# Minibinder design against a Selenomonadaceae sensor histidine kinase

The target was a sensor histidine kinase from Selenomonadaceae.

Target sequence: DEEEVVYRVVQEGITNANRHGHAERQTITITVEQGKIYLLLYDDGEGAPVDAHGRVKEGFGLKHMKVRVGLLHGSVDYESGQAIGTRGFSLNVIIPERKDAEDFERKDR

Starting binder: MKEPKATITIERDSKGRFTVTIDIGPADLKADGDLAEQVLEAVREALRIRRRILENGEDPESFRLAALAQ

Predicted structure:
């Protein structure tokens, strides 16, 4: 369910900020709009290592997060400052909010 | 200067956009896993409270005051 996935995304983001980057600050923004949950996590650490194409070298946490978000038909995007020679790591996740009760029991149809 | 503990801000604009912002400073990031779990529970609780507000039409201001009063 989407609450559990939000929990896992935040957990992974905090772990990465501490473990990878020695970040001094992290901002976690959760916005709910138009039936979607937007998760933006940014830390000011050193960023995750990237490959020759500038893509983050994923650990188990990021891989599992992508699977979990994908099961909800969401999306995961992330960027490491190392891809452009700077600091920071950002994680942007979009998850559709469940609405099973709304589909069946709308008041005003 | 001394960095504060994690700060949680909860807002709702006139268009129904609901935003929870958590700002985690350096002392809190270097603490062991207890703080991370507390932040995660606050997020989970804020999402539950947001759902109640939307279902009941309650003012987000009362929700914000309760979160600050802990």
């Amino acid at each position: 369910d989407e609450e559990e996935v939000v929990y896992r995304v935040v957990q992974e983001g905090i772990t990465n900020a501490n473990r990878h980057g020695h970040a001094e600050r992290q901002t976690i923004t959760i916005t709910v709009e138009q039936g979607k949950i937007y998760l933006l996590l940014y830390d000011d650490g050193e960023g995750a290592p990237v490959d020759a194409h500038g893509r983050v070298k994923e650990g188990f946490g990021l891989k599992h997060m992508k699977v979990r978000v994908g099961l909800l038909h969401g999306s995961v995007d992330y960027e490491s400052g190392q891809a452009i020679g700077t600091r920071g790591f950002s994680l942007n996740v979009i998850i559709p909010e469940r609405k099973d009760a709304e589909d069946f029991e709308r008041k005003d149809r | 200067m001394k960095e504060p503990k994690a700060t949680i801000t909860i807002e709702r604009d006139s268009k129904g956009r609901f935003t929870v912002t958590i700002d985690i400073g350096p002392a809190d990031l270097k603490a062991d896993g207890d703080l991370a779990e507390q932040v995660l529970e606050a997020v989970r609780e804020a999402l539950r409270i947001r759902r109640r507000i939307l279902e009941n039409g309650e003012d987000p201001e009362s929700f914000r005051l309760a979160a600050l009063a802990q």

All structures and binding effects described here were predicted by computation, and none was measured.

1. Once A36L+R50I was introduced, the starting design became a tighter binder in the prediction. In the binder's first helix, A36 had touched target I14, and the longer leucine also reached target Q11. Farther along that helix, R50 had rested against target V32 and formed a salt bridge with target E97, whereas I50 made no lasting contact. Better coverage of the target helix may have outweighed the lost charge pair, but neither replacement was tested alone. This mutant became the current lead.

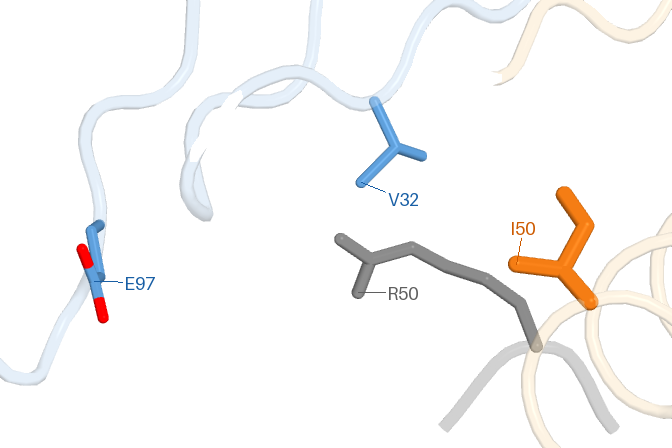
Binder R50I beside target V32 and E97, with the old side chain in gray, the new one in orange and target residues in blue. Each close-up shows one of several predicted models, with close polar atoms joined by dashes; the discussion ignores those that don't recur across predictions.

2. For P26K+R44F, predicted affinity showed no real departure from the current lead. In the binder's loop, K26 kept the contact with target E24 and added a backbone hydrogen bond to it. Binder F44 exchanged arginine's hydrogen bond to target Y7 for broader packing across target E3, V6 and Y7. Elsewhere, new helix contacts appeared while hydrogen bonds to target V32 and T27 disappeared, so gains and losses may have cancelled. The lead stood.

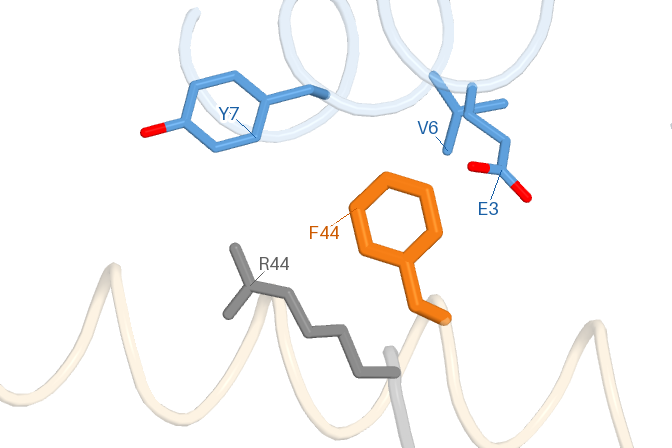
Binder R44F with target E3, V6 and Y7.

3. For the F18L+L35V mutant, the computed strength of binding persisted. Position 18, on the binder's second strand, kept its backbone hydrogen bond with target V32, an interaction that needs no aromatic ring. Binder position 35, in the helix, had no consistent contact with the target as either residue. Neither replacement was kept.

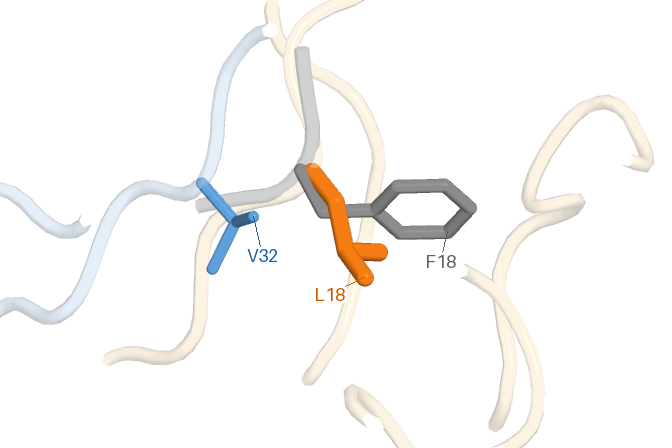
Binder F18L with target V32.

4. Where R44Y was made, the binder's predicted affinity was preserved. Arginine had lain against target Y7 and hydrogen bonded to it, while tyrosine only grazed target E3. Binder L40 and V43 picked up contacts with target Q11 and V10, respectively. The bond to target Y7 therefore seemed dispensable or readily compensated. The lead retained R44.

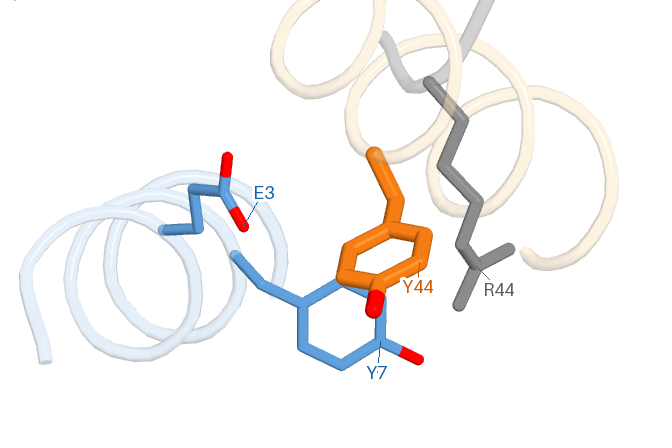
Binder R44Y with target E3 and Y7.

5. Against the current lead, R17M+T21Y was predicted to lose heavily on binding. On the binder's second strand, R17 had contacted target T31 and formed a salt bridge with target E33, while T21 had only brushed target T27, I28 and T29. The mutant could not be placed reliably on the target, so its contacts were unknown. Losing the charge pair or crowding the strand with tyrosine could each have contributed. Both replacements were dropped.

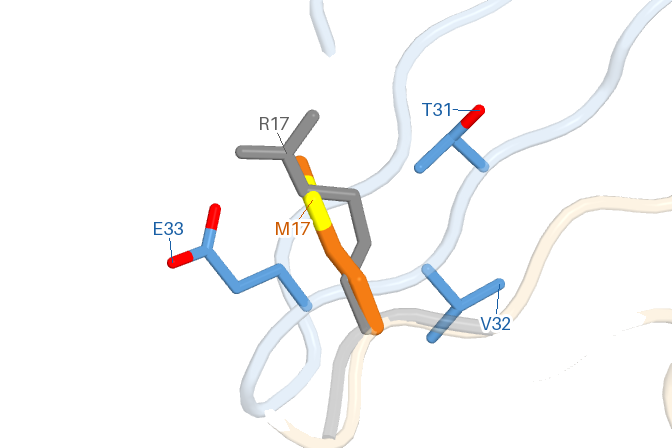
Binder R17M with target T31, V32 and E33.

6. With I22F+R44N introduced, the design was expected to be a far weaker binder. Binder I22 had met target I28 through both a backbone hydrogen bond and side-chain packing, and binder R44 had bonded to target Y7. No dependable arrangement emerged for the mutant. Since position 44 had tolerated other residues, a ring too bulky for position 22 was the likelier cause, though this pair could not establish it. The lead was unchanged.

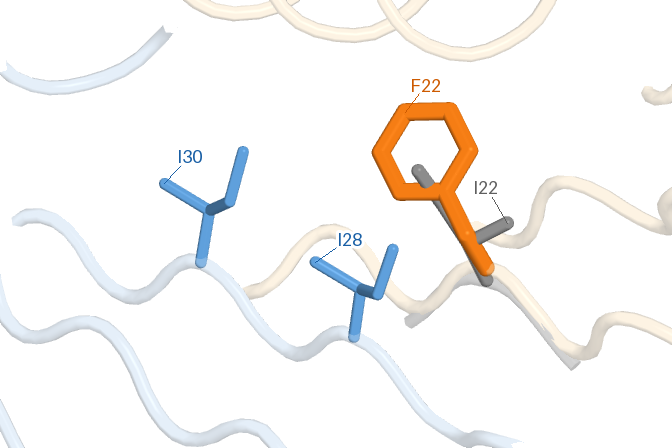
Binder I22F with target I28 and I30.

7. For D32L, computed affinity declined from that of the current lead. Binder D32, near the start of the first helix, had made no sustained contact with the target, and the leucine mutant's placement was uncertain. The contacts did not explain the loss, and the replacement was set aside.

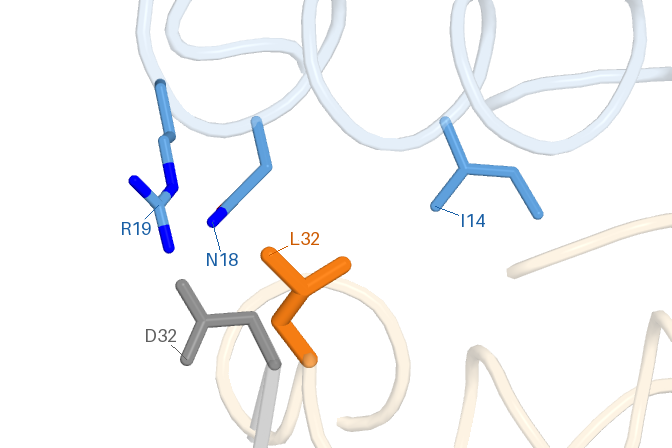
Binder D32L with target I14, N18 and R19.

8. For the L36P mutant, modelled binding strength held about level. Proline still touched target I14 but no longer reached target Q11, which binder L40 contacted instead. Proline usually disrupts helices, and lying fairly early in this one may have made it tolerable. The lead kept L36.

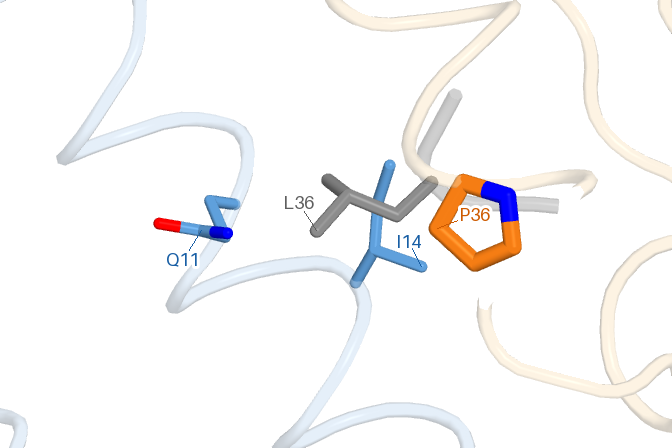
Binder L36P with target Q11 and I14.

9. Where R17L+R44H was made, predicted affinity slipped. The replacements removed the arginines that had paired with target E33 and hydrogen bonded to target Y7, and no trustworthy complex was obtained. Position 44 had accepted substitution before, while removing R17 had again accompanied a loss. That suggested the salt bridge to target E33 mattered, although R17 had not been changed alone. The mutant was discarded.

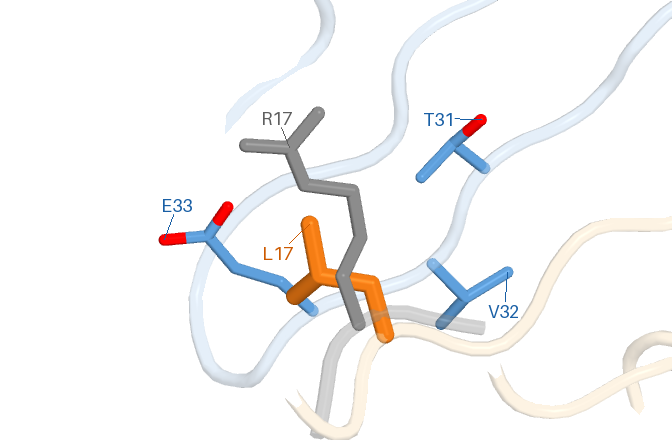
Binder R17L with target T31, V32 and E33.

10. Set against the current lead, I24Q+L35M lost by a wide margin on predicted binding. Binder I24 had shared a backbone hydrogen bond with target Q26, whereas binder L35 had no regular partner on the target. The mutant's binding mode was unresolved. Glutamine can make the same backbone bond, so one plausible reading was that position 24 needed a nonpolar side chain to seat the strand. An effect of methionine could not be excluded, and neither was adopted.

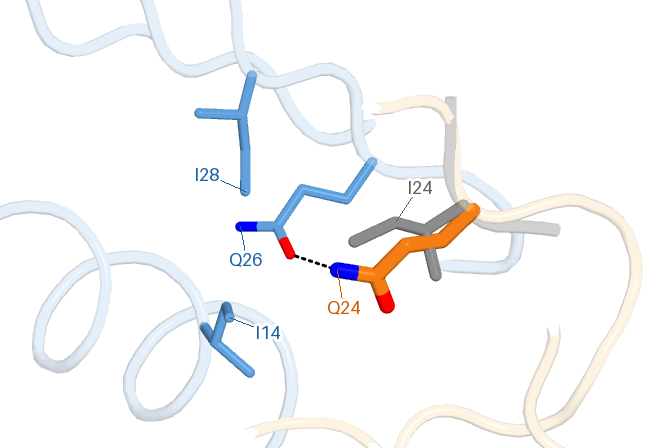
Binder I24Q with target I14, Q26 and I28.

11. Once I22V+P26E was introduced, the design became a weaker binder in the prediction. Binder V22 preserved both the backbone bond and the packing with target I28. Binder E26 gained a backbone hydrogen bond with target E24 but brought its own negative charge close to that glutamate, and binder L29 lost touch with target R25. Repulsion between the acids was a reasonable explanation. The lead stayed as it was.

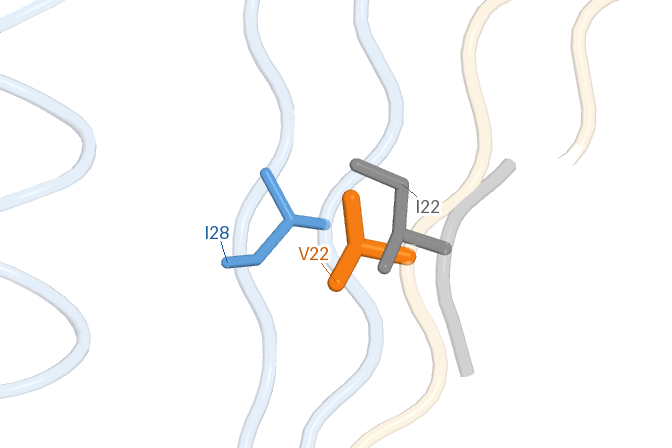
Binder I22V with target I28.

12. For G25N, predicted affinity improved over the current lead. At the end of the binder's second strand, glycine had scarcely reached target E24, while asparagine settled against it. Binder I24 gained packing with target Q26, and binder P26 moved from target E24 to target A17 and A23. A hydrogen bond to target T31 and binder L29's contact with target A23 were lost. Replacing flexible glycine may have steadied the strand end and seated the loop better. This mutant became the current lead.

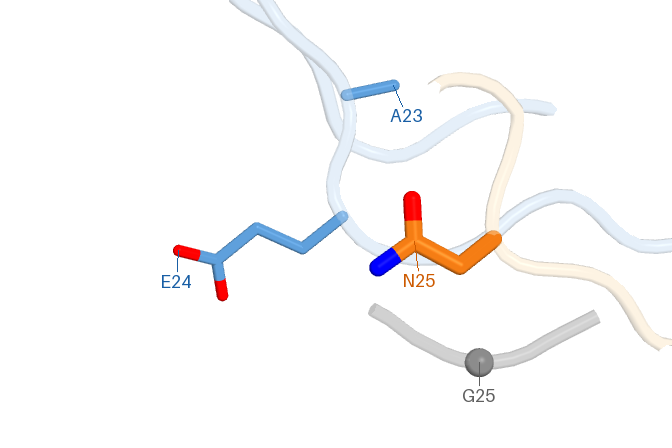
Binder G25N with target A23 and E24.

13. For the L54R mutant, the expected strength of binding stayed much the same. Late in the binder's first helix, leucine had skimmed target V32, Q34 and G35. Arginine made similarly faint contact with target V32 and E97, without forming a salt bridge. Contacts were both gained and lost along the binder's strand, and position 54 appeared peripheral. The lead retained L54.

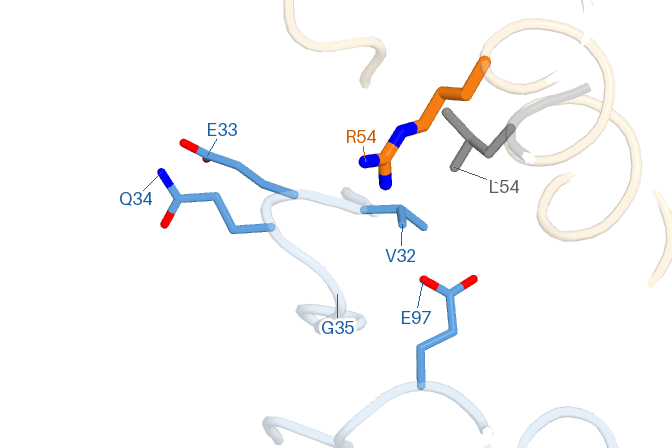
Binder L54R with target V32, E33, Q34, G35 and E97.

14. Where P26F+D32F was made, predicted affinity climbed sharply. Binder P26 had contacted target A17, A23, R25 and Q26, with a backbone hydrogen bond to target N18. F26 kept that packing, extended it to target I14, N18 and E24, and made its backbone bond with target E24 instead. Binder F32 covered target I14, T15 and N18, where aspartate had made no stable contact. Binder L36 and V39 also gained contacts on the target helix, though some contacts around the loop were lost.

The rings plausibly filled out the surface where the target's helix, loop and strand meet. Their separate contributions were unknown, and the earlier D32L result cautioned against crediting hydrophobicity alone. Both were carried forward in the new lead.

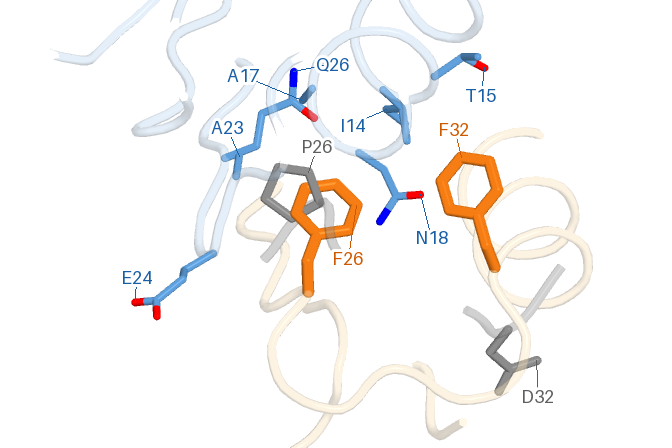
Binder P26F+D32F, with the old binder laid onto the new pose, beside target I14, T15, A17, N18, A23, E24 and Q26.

15. Against the current lead, I22Y+R44Y was expected to lose badly on binding. Binder I22 had fitted against target I28 and binder R44 against target Y7, but the mutant had no convincing docked position. R44Y alone had been neutral in an earlier lead, so suspicion again fell on an aromatic ring crowding position 22. The pair was rejected.

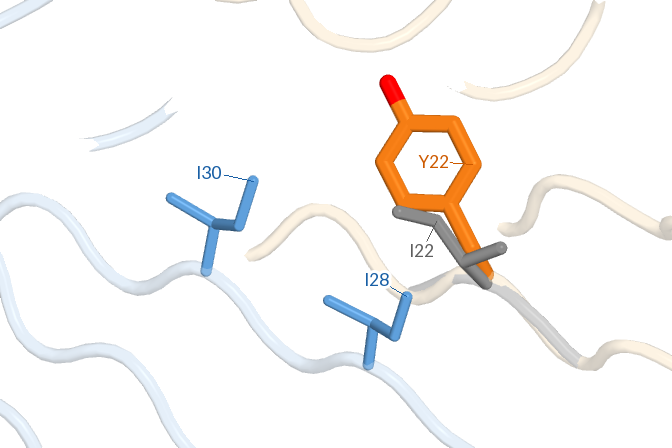
Binder I22Y with target I28 and I30.

16. With T19I introduced, the design was predicted to bind neither more tightly nor more weakly. Threonine and isoleucine both made only glancing contact with target T29, I30 and T31. Both are beta-branched and suit a strand, and the hydroxyl apparently added little here. The lead kept T19.

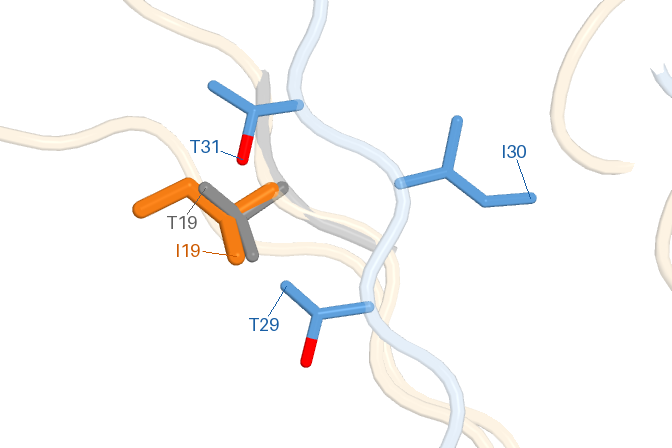
Binder T19I with target T29, I30 and T31.

17. For F18V, modelled affinity fell below that of the current lead. The backbone hydrogen bond with target V32 survived, and the only contact lost was a distant one between binder L36 and target Q11, so the contacts offered little explanation. Leucine had been tolerated here in an earlier pair, which suggested that valine might be too short to support local packing. F18 was retained.

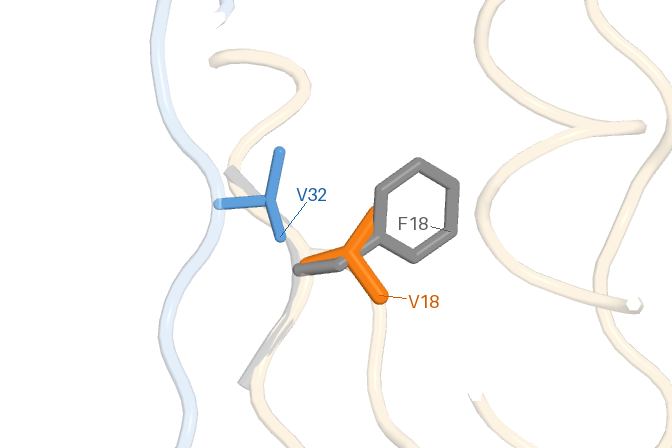
Binder F18V with target V32.

18. For the P4K+V43I mutant, predicted binding strength was about unchanged. Binder position 4, in a loop, had no persistent target contact before or after. In the helix, V43 had touched target I30, and isoleucine also reached target Y7 and V10. There seemed to be room for the larger side chain but no benefit from it, so neither replacement was kept.

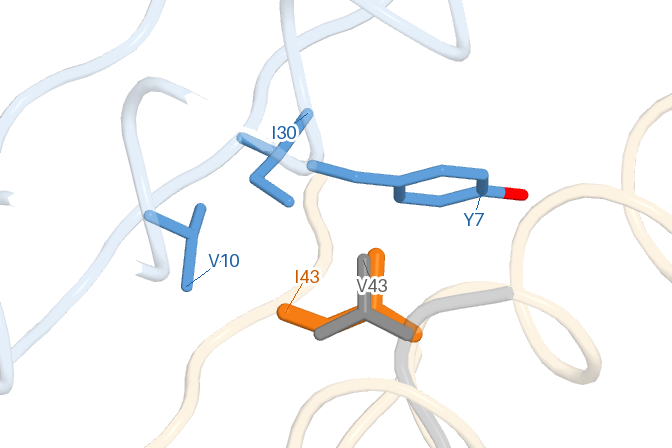
Binder V43I with target Y7, V10 and I30.

19. Where I22V was made alone, computed affinity was preserved. Valine maintained the backbone hydrogen bond and side-chain contact with target I28. This pointed to P26E as the likelier source of the loss in mutant 11, although the lead had changed in between. The lead kept I22.

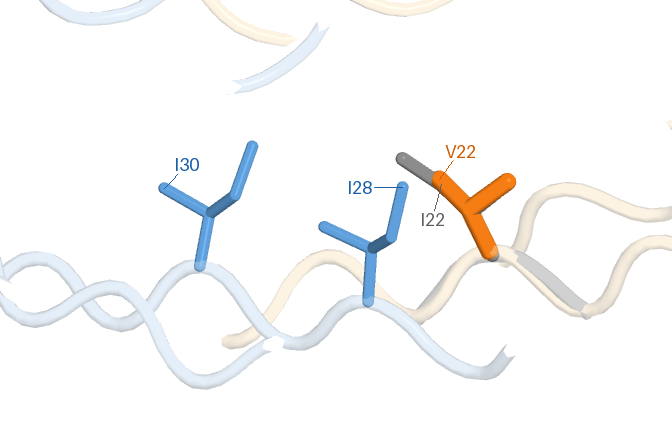
Binder I22V with target I28 and I30.

The best design overall was mutant 14, which carried G25N+P26F+D32F+L36 and I50, the latter pair inherited from A36L+R50I. It was predicted to bind far better than the starting design, with a confidently modelled interface.

Final binder: MKEPKATITIERDSKGRFTVTIDINFADLKAFGDLLEQVLEAVREALRIIRRILENGEDPESFRLAALAQ

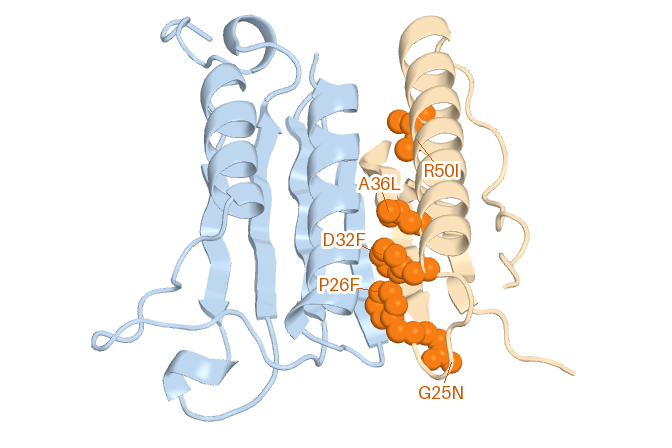
The whole final complex, with the target in pale blue, the binder in pale orange and side chains that differ from the start as orange spheres.

The predictions favored a binder that paired a strand with the target's strand and laid a helix against the target's helix. Binder F18, V20, I22 and I24 made backbone hydrogen bonds with target V32, I30, I28 and Q26, respectively. Their side chains also appeared to matter: phenylalanine or leucine suited position 18, isoleucine or valine suited 22, and 24 probably needed to stay nonpolar beside target I14. Binder R17 seemed worth keeping opposite target E33.

The largest predicted gain came from phenylalanines at binder positions 26 and 32 together, around target I14 and N18, after asparagine at 25 had helped on its own. Binder L36, V39, L40, V43, L47 and I50 completed a nonpolar helical face, and binder R51 paired with target E3. Binder positions 19, 36, 43, 44 and 54 each tolerated some variation.

The predictions disfavored valine at binder position 18 and leucine at 32, each tested alone. On the less certain evidence of paired replacements, they also argued against removing R17, or placing an aromatic ring at 22, glutamine at 24, or an acid at 26 next to target E24.